# Mutations in a nanobody designed against chorismate lyase

The target was chorismate lyase from Neisseriales: MIAHTPWHPSPPRLPPALLACLTERGSLTEHLIATGHPFGVTVVMQGMAEVAADEAQWLGLPPGSPAYVRHVLLTLSDTPVVAARSVTPPDATFWREVLERGGRSLGFTLFGELDDLERSPLAYCRAGDDHPLVRLARDAAGLHTPLQHLPARRSRFLRDGAPLIVAEAFLPTLERFLLS

The starting nanobody, numbered sequentially like the target, was: QVQLVESGGGSVQAGGSLRLSCVASGDISRIFSFGWFRQAPGKEREGVAALYVKFKSPYYADSVKGRFTVSLDNAKNTVYLQMNSLKPEDTALYYCAASDDADRFTIEEEYFAYWGQGTQVTVSA

The two are predicted to dock like this:
């Protein structure tokens, strides 16, 4: 059983450039593109997977239930800088179709194409090594040792009552791109 | 549905300058970035510069950085490539390209869906 990760309404203490990025209420993708570095999205995994312990209630699912998951890495100059996880119940056909589009970031869809979304406030944490976001980040960085608590954020989107959780964890590589 | 037409190519001596233009027409609201590419005889096509439309953020290949400038005039739907301090190795067919992929900002040609026919630039020694 994955340990519970507490999510807080206030962001963790961070350098100003990282804090501005983590608290971006608009598109994180566009925030990253504005740095002027080449930007990309790499899909790592998409399909059915076990819901995380801190996701089940928000999705209306029993603990340990299958959910539809999309894991991506956001890259600047081909370097992974953000690990992202999107999770929706298996019967949320609208969200599954959105996630299955391939090649498009959720930011464009969520802030550019869809008009009738409800979004929770952003919540924050320093995600621990036992969280799927940190495992995704560690694998992307090729690390064999646990990553220290990564700055992370999440929110839940609702459309017609169907939930989607979107969560991002910042890799240690990100800060240097925000300062250049 | 998007058409790109390049112009401004020509012959110039080394050290000279040229400005390429690319007029975009059609369903241009779907374009997120523009790119300039070039192909010299016997070589593969390579990315030269890209520009993200919303922020007008440029990116340049190392071989042209400091010499070339990409810009966009939204009123005319025209992308420019100002090429200064031209060298014989800049001789190539230059292509304008556009991407409808909001998830990419790159000079890798595989992410560009729309292409012009090219305009020739020849730089003599």
């Amino acid at each position: 059983m994955i340990a519970h990760t507490p999510w807080h309404p206030s962001p963790p203490r961070l350098p100003p450039a990282l804090l501005a990025c983590l608290t971006e209420r608009g598109s994180l993708t566009e925030h990253l593109i504005a740095t002027g570095h080449p930007f990309g999205v790499t899909v790592v995994m998409q399909g059915m997977a076990e819901v995380a312990a801190d996701e089940a209630q928000w999705l209306g699912l029993p603990p340990g239930s299958p959910a539809y998951v999309r894991h991506v890495l956001l890259t600047l100059s081909d370097t992974p800088v953000v690990a992202a996880r999107s999770v929706t119940p298996p019967d949320a056909t609208f969200w599954r179709e959105v996630l299955e589009r391939g090649g498009r970031s959720l930011g464009f869809t969520l802030f550019g194409e869809l008009d009738d979304l409800e979004r929770s406030p952003l919540a924050y944490c320093r995600a621990g090594d036992d969280h799927p976001l940190v495992r995704l980040a560690r694998d992307a960085a090729g690390l064999h040792t646990p990553l220290q608590h990564l700055p992370a954020r999440r929110s839940r989107f609702l459309r017609d009552g169907a939930p989607l959780i979107v969560a991002e964890a910042f890799l240690p590589t990100l800060e240097r791109f925000l300062l250049s | 549905q998007v058409q790109l037409v390049e112009s401004g190519g020509g012959s110039v001596q080394a050290g000279g300058s040229l400005r390429l233009s690319c007029v975009a027409s059609g369903d241009i609201s779907r374009i997120f970035s523009f790119g300039w590419f070039r192909q010299a005889p016997g070589k593969e096509r390579e990315g030269v510069a890209a520009l993200y439309v919303k922020f007008k953020s440029p990116y340049y290949a190392d071989s042209v950085k400091g010499r070339f400038t990409v810009s966009l005039d939204n009123a005319k739907n025209t992308v420019y490539l100002q090429m200064n301090s031209l060298k014989p190795e800049d001789t190539a067919l230059y292509y304008c390209a556009a991407s409808d992929d909001a998830d990419r900002f790159t000079i890798e040609e595989e992410y560009f869906a729309y292409w012009g026919q090219g305009t020739q630039v020849t730089v003599s020694a």

All structures and effects described here come from structure prediction and may not reflect real binding.

## CDR2 and CDR3 along the target's helix, loop and strand

The first step applied Tyr52Glu and Phe55Leu to the starting design, the initial reference. In CDR2, Tyr52 had rested on target Ile33, and Phe55 on Glu30 and Ala34 of the same helix. With these mutations, engagement was predicted to be impaired. The model could not place the variant reliably, perhaps because a carboxylate suited neither nonpolar Ile33 nor acidic Glu30.

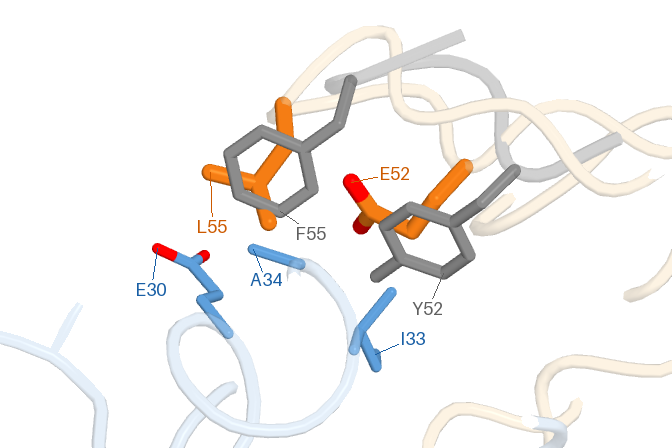
Tyr52Glu and Phe55Leu beside target Glu30, Ile33 and Ala34, with old side chains gray, new ones orange and target residues blue. Dashes in these pictures mark polar contacts in a single prediction; the discussion ignores those that don't recur across predictions.

The next step combined Ser57Asp, Arg104Thr and Phe105Arg. Binder Ser57 had grazed target Ile33 and Ala34. In CDR3, Arg104 had lain against the target strand at Gly40 and Val41, hydrogen-bonding to the latter's backbone, while Phe105 had paired backbone to backbone with target Phe39. Swapping these in gave a weaker predicted binder. No dependable pose emerged, and no single mutation could be blamed.

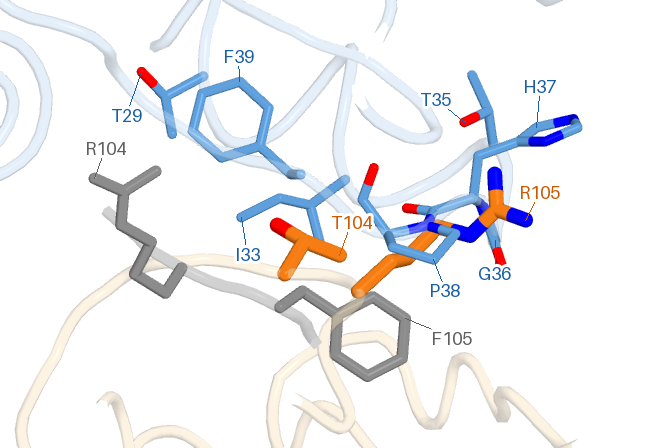
Arg104Thr and Phe105Arg, overlaid on the reference pose, near target Ile33 and Phe39.

Phe55His, Asp103Ser and Phe105Tyr followed. Besides the helix and strand contacts at 55 and 105, they altered binder Asp103, which had touched target Val41 and hydrogen-bonded to target Ser105. Predicted binding deteriorated. The pose was uncertain, although a shorter, uncharged serine might have missed the aspartate's hydrogen bonds.

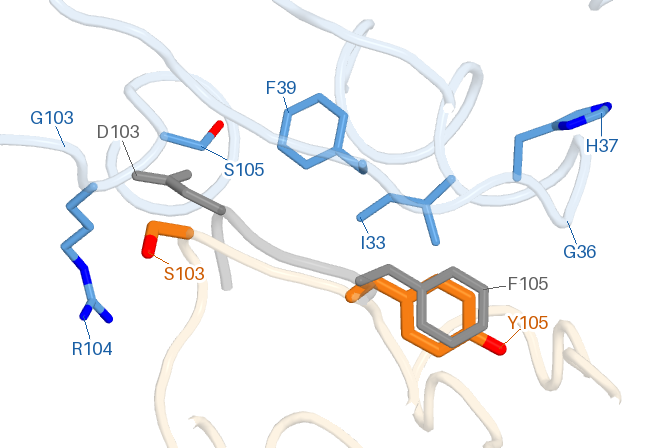
Asp103Ser and Phe105Tyr near target Phe39, Gly103 and Ser105.

Lys54His was then paired with Tyr59Phe. Binder Lys54 had formed a salt bridge with target Glu30, and Tyr59 had leaned on Pro38 in a target loop. By the model's reckoning, this variant was weaker than the reference. It lacked a convincing placement, possibly because histidine, shorter and mostly neutral, substituted poorly in the salt bridge.

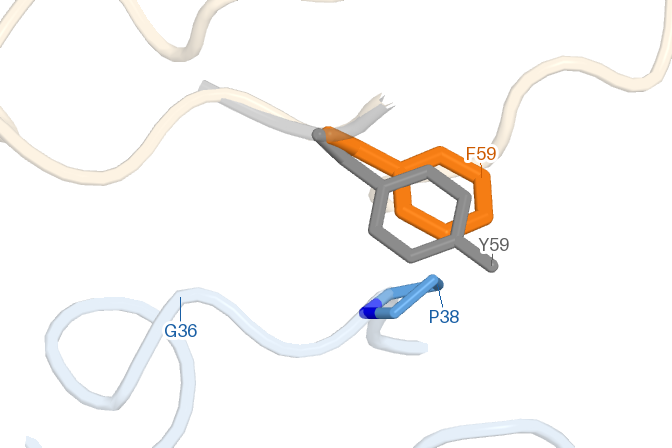
Tyr59Phe, overlaid on the reference pose, near target Gly36 and Pro38.

Tyr59Val and Arg104Thr shortened the binder side chains over target Pro38 and Gly40–Val41, respectively. Their predicted effect was detrimental. The binding mode was unresolved, so lost reach was only a possible cause.

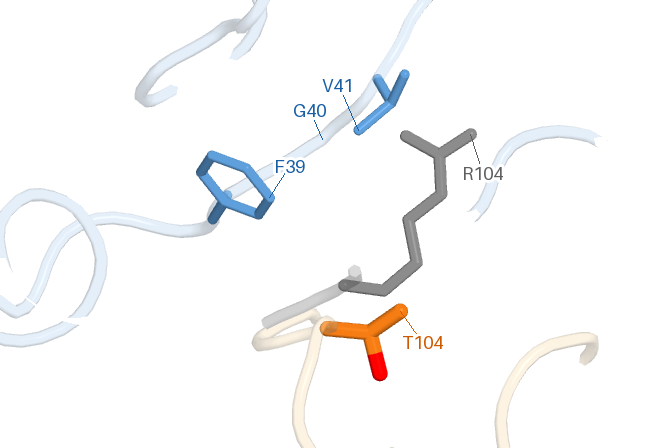
Arg104Thr beside target Phe39, Gly40 and Val41.

Another step combined Tyr59Phe, over target Pro38, with Arg104Gly and Phe105Gly, along the target strand. Engagement was expected to suffer. No firm pose was found; consecutive glycines may have removed packing surface and loosened the backbone that paired with the strand.

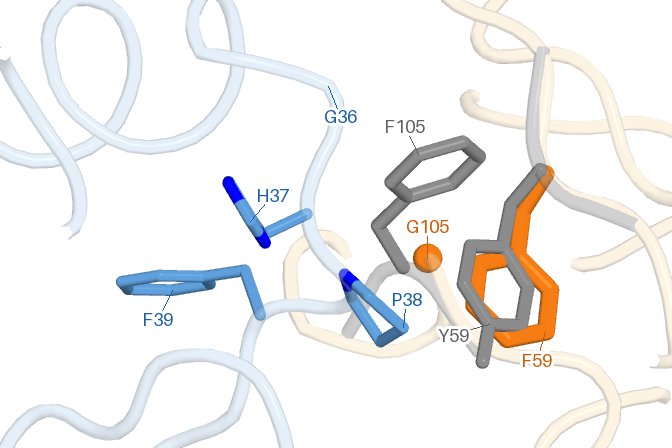
Tyr59Phe and Phe105Gly, overlaid on the reference pose, near target Pro38 and Phe39.

Lys54Pro and Glu109Pro replaced the binder's partner for target Glu30 and a CDR3 residue without a persistent contact. The swap yielded a weaker binder in the model. Its position was unclear, but proline could not form the salt bridge and might have distorted either loop.

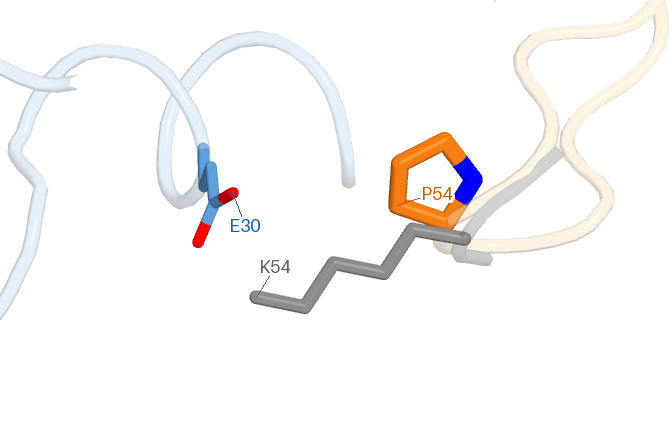
Lys54Pro, overlaid on the reference pose, beside target Glu30.

## Binder residues around target Ile33

Tyr52Arg alone replaced the ring resting on target Ile33. Computed binding worsened. Although no trustworthy pose was available, the isolated mutation suggested that this nonpolar spot preferred a ring to a flexible, charged chain.

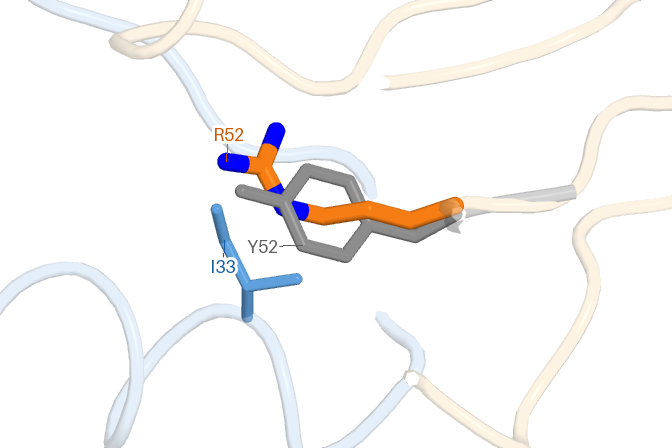
Tyr52Arg, overlaid on the reference pose, beside target Ile33.

Phe55Tyr and Tyr59Arg changed the binder rings on target Glu30 and Ala34 and on Pro38, respectively. The model judged the variant weaker than the reference. It could not be positioned with confidence, and added polarity at either site might have been responsible.

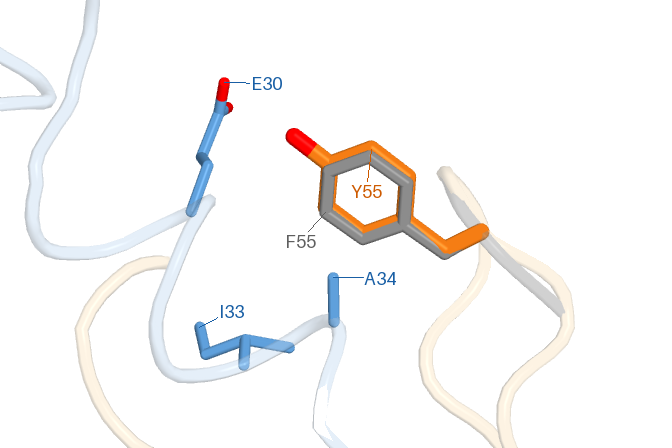
Phe55Tyr, overlaid on the reference pose, near target Glu30, Ile33 and Ala34.

Tyr52Ser and Ser57Val altered the binder's packing on target Ile33 and its glancing contact with Ile33 and Ala34. The computed effect was unfavorable. The pose was again unsettled, plausibly because serine was too small to cover Ile33.

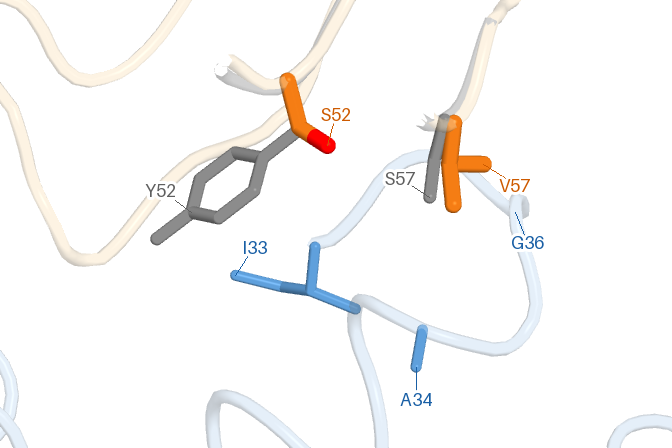
Tyr52Ser and Ser57Val, overlaid on the reference pose, near target Ile33, Ala34 and Gly36.

Ser57Ala and Phe105Arg changed the same marginal helix contact and the binder residue paired with target Phe39. Engagement was predicted to decline, and the starting design remained the reference. No reliable structure explained this. Arginine could still form backbone hydrogen bonds, so any cost at 105 probably involved its side chain.

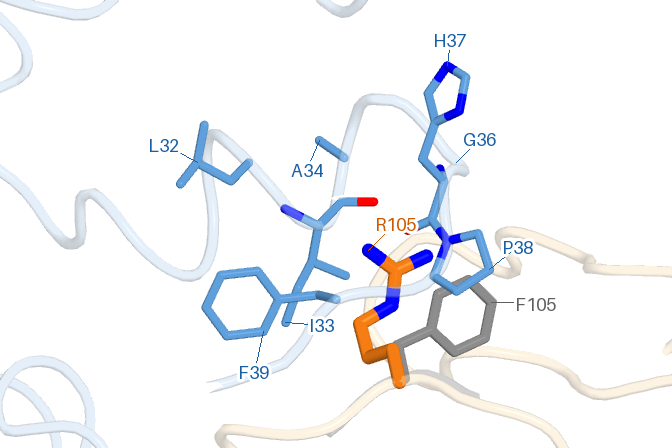
Phe105Arg, overlaid on the reference pose, near target Ile33, His37 and Phe39.

## The three CDRs from target Pro38 to Phe108

Arg30Phe and Arg104His were introduced together. Binder Arg30, in CDR1, had made no lasting contact, whereas binder Arg104 had engaged target Gly40 and Val41. The swap produced a far stronger predicted binder, which became the reference. Phe30 packed against target Phe108, and His104 retained only the Gly40 contact. Binder Asp103 now paired its backbone with target Val41, and Tyr52 gained packing and a hydrogen bond with target Glu30. Aromatic packing and closer strand pairing may both have helped, but neither mutation was tested alone.

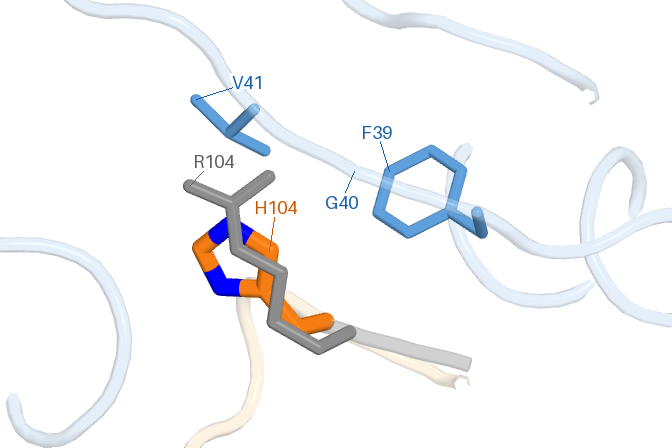
Arg104His beside target Phe39, Gly40 and Val41.

On this background, Tyr59Leu replaced the ring over target Pro38. Modelled binding improved, and the mutation was carried forward. Leu59 touched both His37 and Pro38, suggesting that its branched, nonpolar shape fitted this loop better. The gain came even though binder Phe30 lost target Phe108 and Tyr52 lost target Glu30.

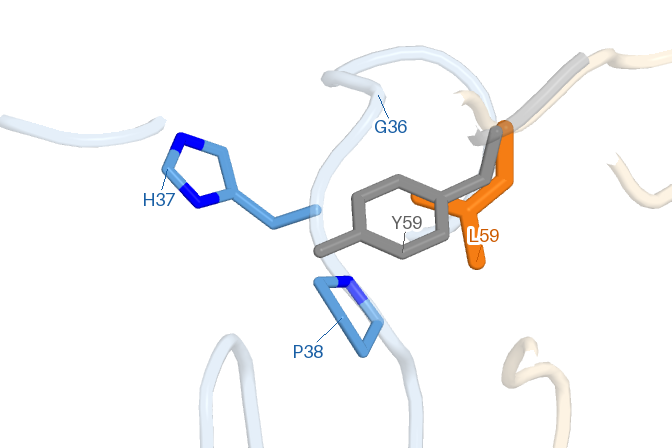
Tyr59Leu beside target Gly36, His37 and Pro38.

Pro58His, Asp100Glu and Asp103Phe came next. Binder Pro58 had brushed target Gly36, and Asp100 had formed a salt bridge with target Arg104. Asp103 had packed against target Val41 and Gly103 while pairing with the Val41 backbone. By the model's estimate, the variant was far weaker, and it was discarded. No credible pose remained. A bulky ring at 103 may have disrupted the strand pairing, though the other mutations could have contributed.

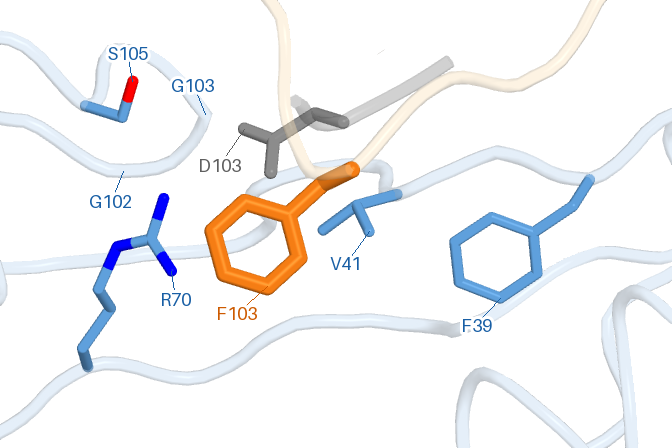
Asp103Phe near target Val41, Arg70 and Gly103.

Tyr52Phe, Ser57Val and Ala102Gly were then combined. Binder Tyr52 had packed on target Ile33, Ser57 had skimmed it, and Ala102 had lightly touched target Gly103, Arg104 and Ser105. The predicted effect was favorable, and all three were kept. Phe52 packed on target Glu30 as well as Ile33, while Val57 and Gly102 made only faint contacts over somewhat wider patches. Binder Phe30 regained target Phe108 and Lys54 recovered its salt bridge with Glu30, although Phe55 lost a contact with Ile33. The binder may have settled better against the helix, but the credit could not be divided. Since Ser57Val was accommodated here, its earlier poor showing more likely reflected Tyr52Ser.

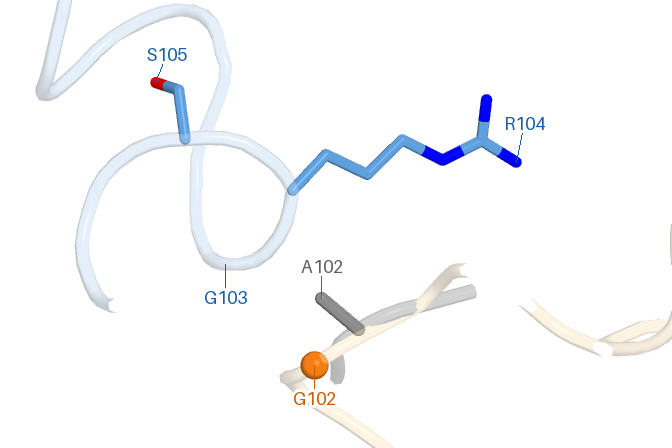
Ala102Gly near target Gly103, Arg104 and Ser105.

## The interface as a whole

The best design carried Arg30Phe, Tyr52Phe, Ser57Val, Tyr59Leu, Ala102Gly and Arg104His. It had a confidently modelled interface and was predicted to bind far better than the starting design.

Its sequence was: QVQLVESGGGSVQAGGSLRLSCVASGDISFIFSFGWFRQAPGKEREGVAALFVKFKVPLYADSVKGRFTVSLDNAKNTVYLQMNSLKPEDTALYYCAASDDGDHFTIEEEYFAYWGQGTQVTVSA

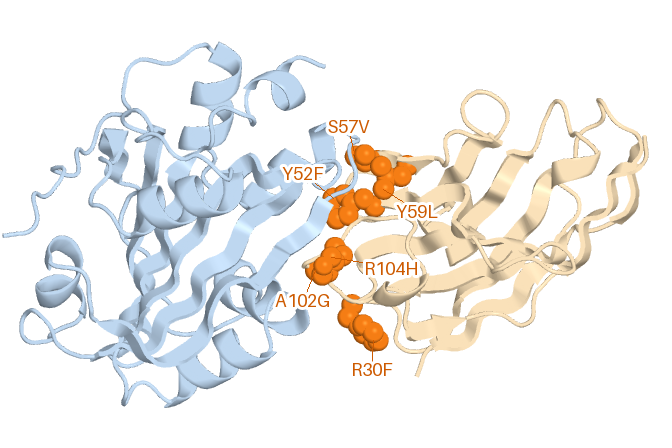
The final complex, with the target pale blue, the binder pale orange and side chains that differ from the start as orange spheres.

The predictions favored aromatic cover for the target's helices: binder Phe32, Phe52 and Phe105 on Ile33, Phe52 and Phe55 on Glu30, and Phe30 on Phe108. Leucine at binder position 59 suited the His37–Pro38 loop, the only gain traced to a single mutation. CDR3 paired with the target strand through the backbones of Asp103 and Phe105, at Val41 and Phe39. Complementary charges completed the interface, with binder Lys54 facing target Glu30, Asp100 facing Arg104, and Asp103 facing Arg70.

The predictions disfavored arginine at binder position 52 most directly. With less certainty, because these mutations came in combinations, they also argued against glutamate or serine there, threonine or glycine at 104, and replacing Lys54, Phe55, Asp103 or Phe105.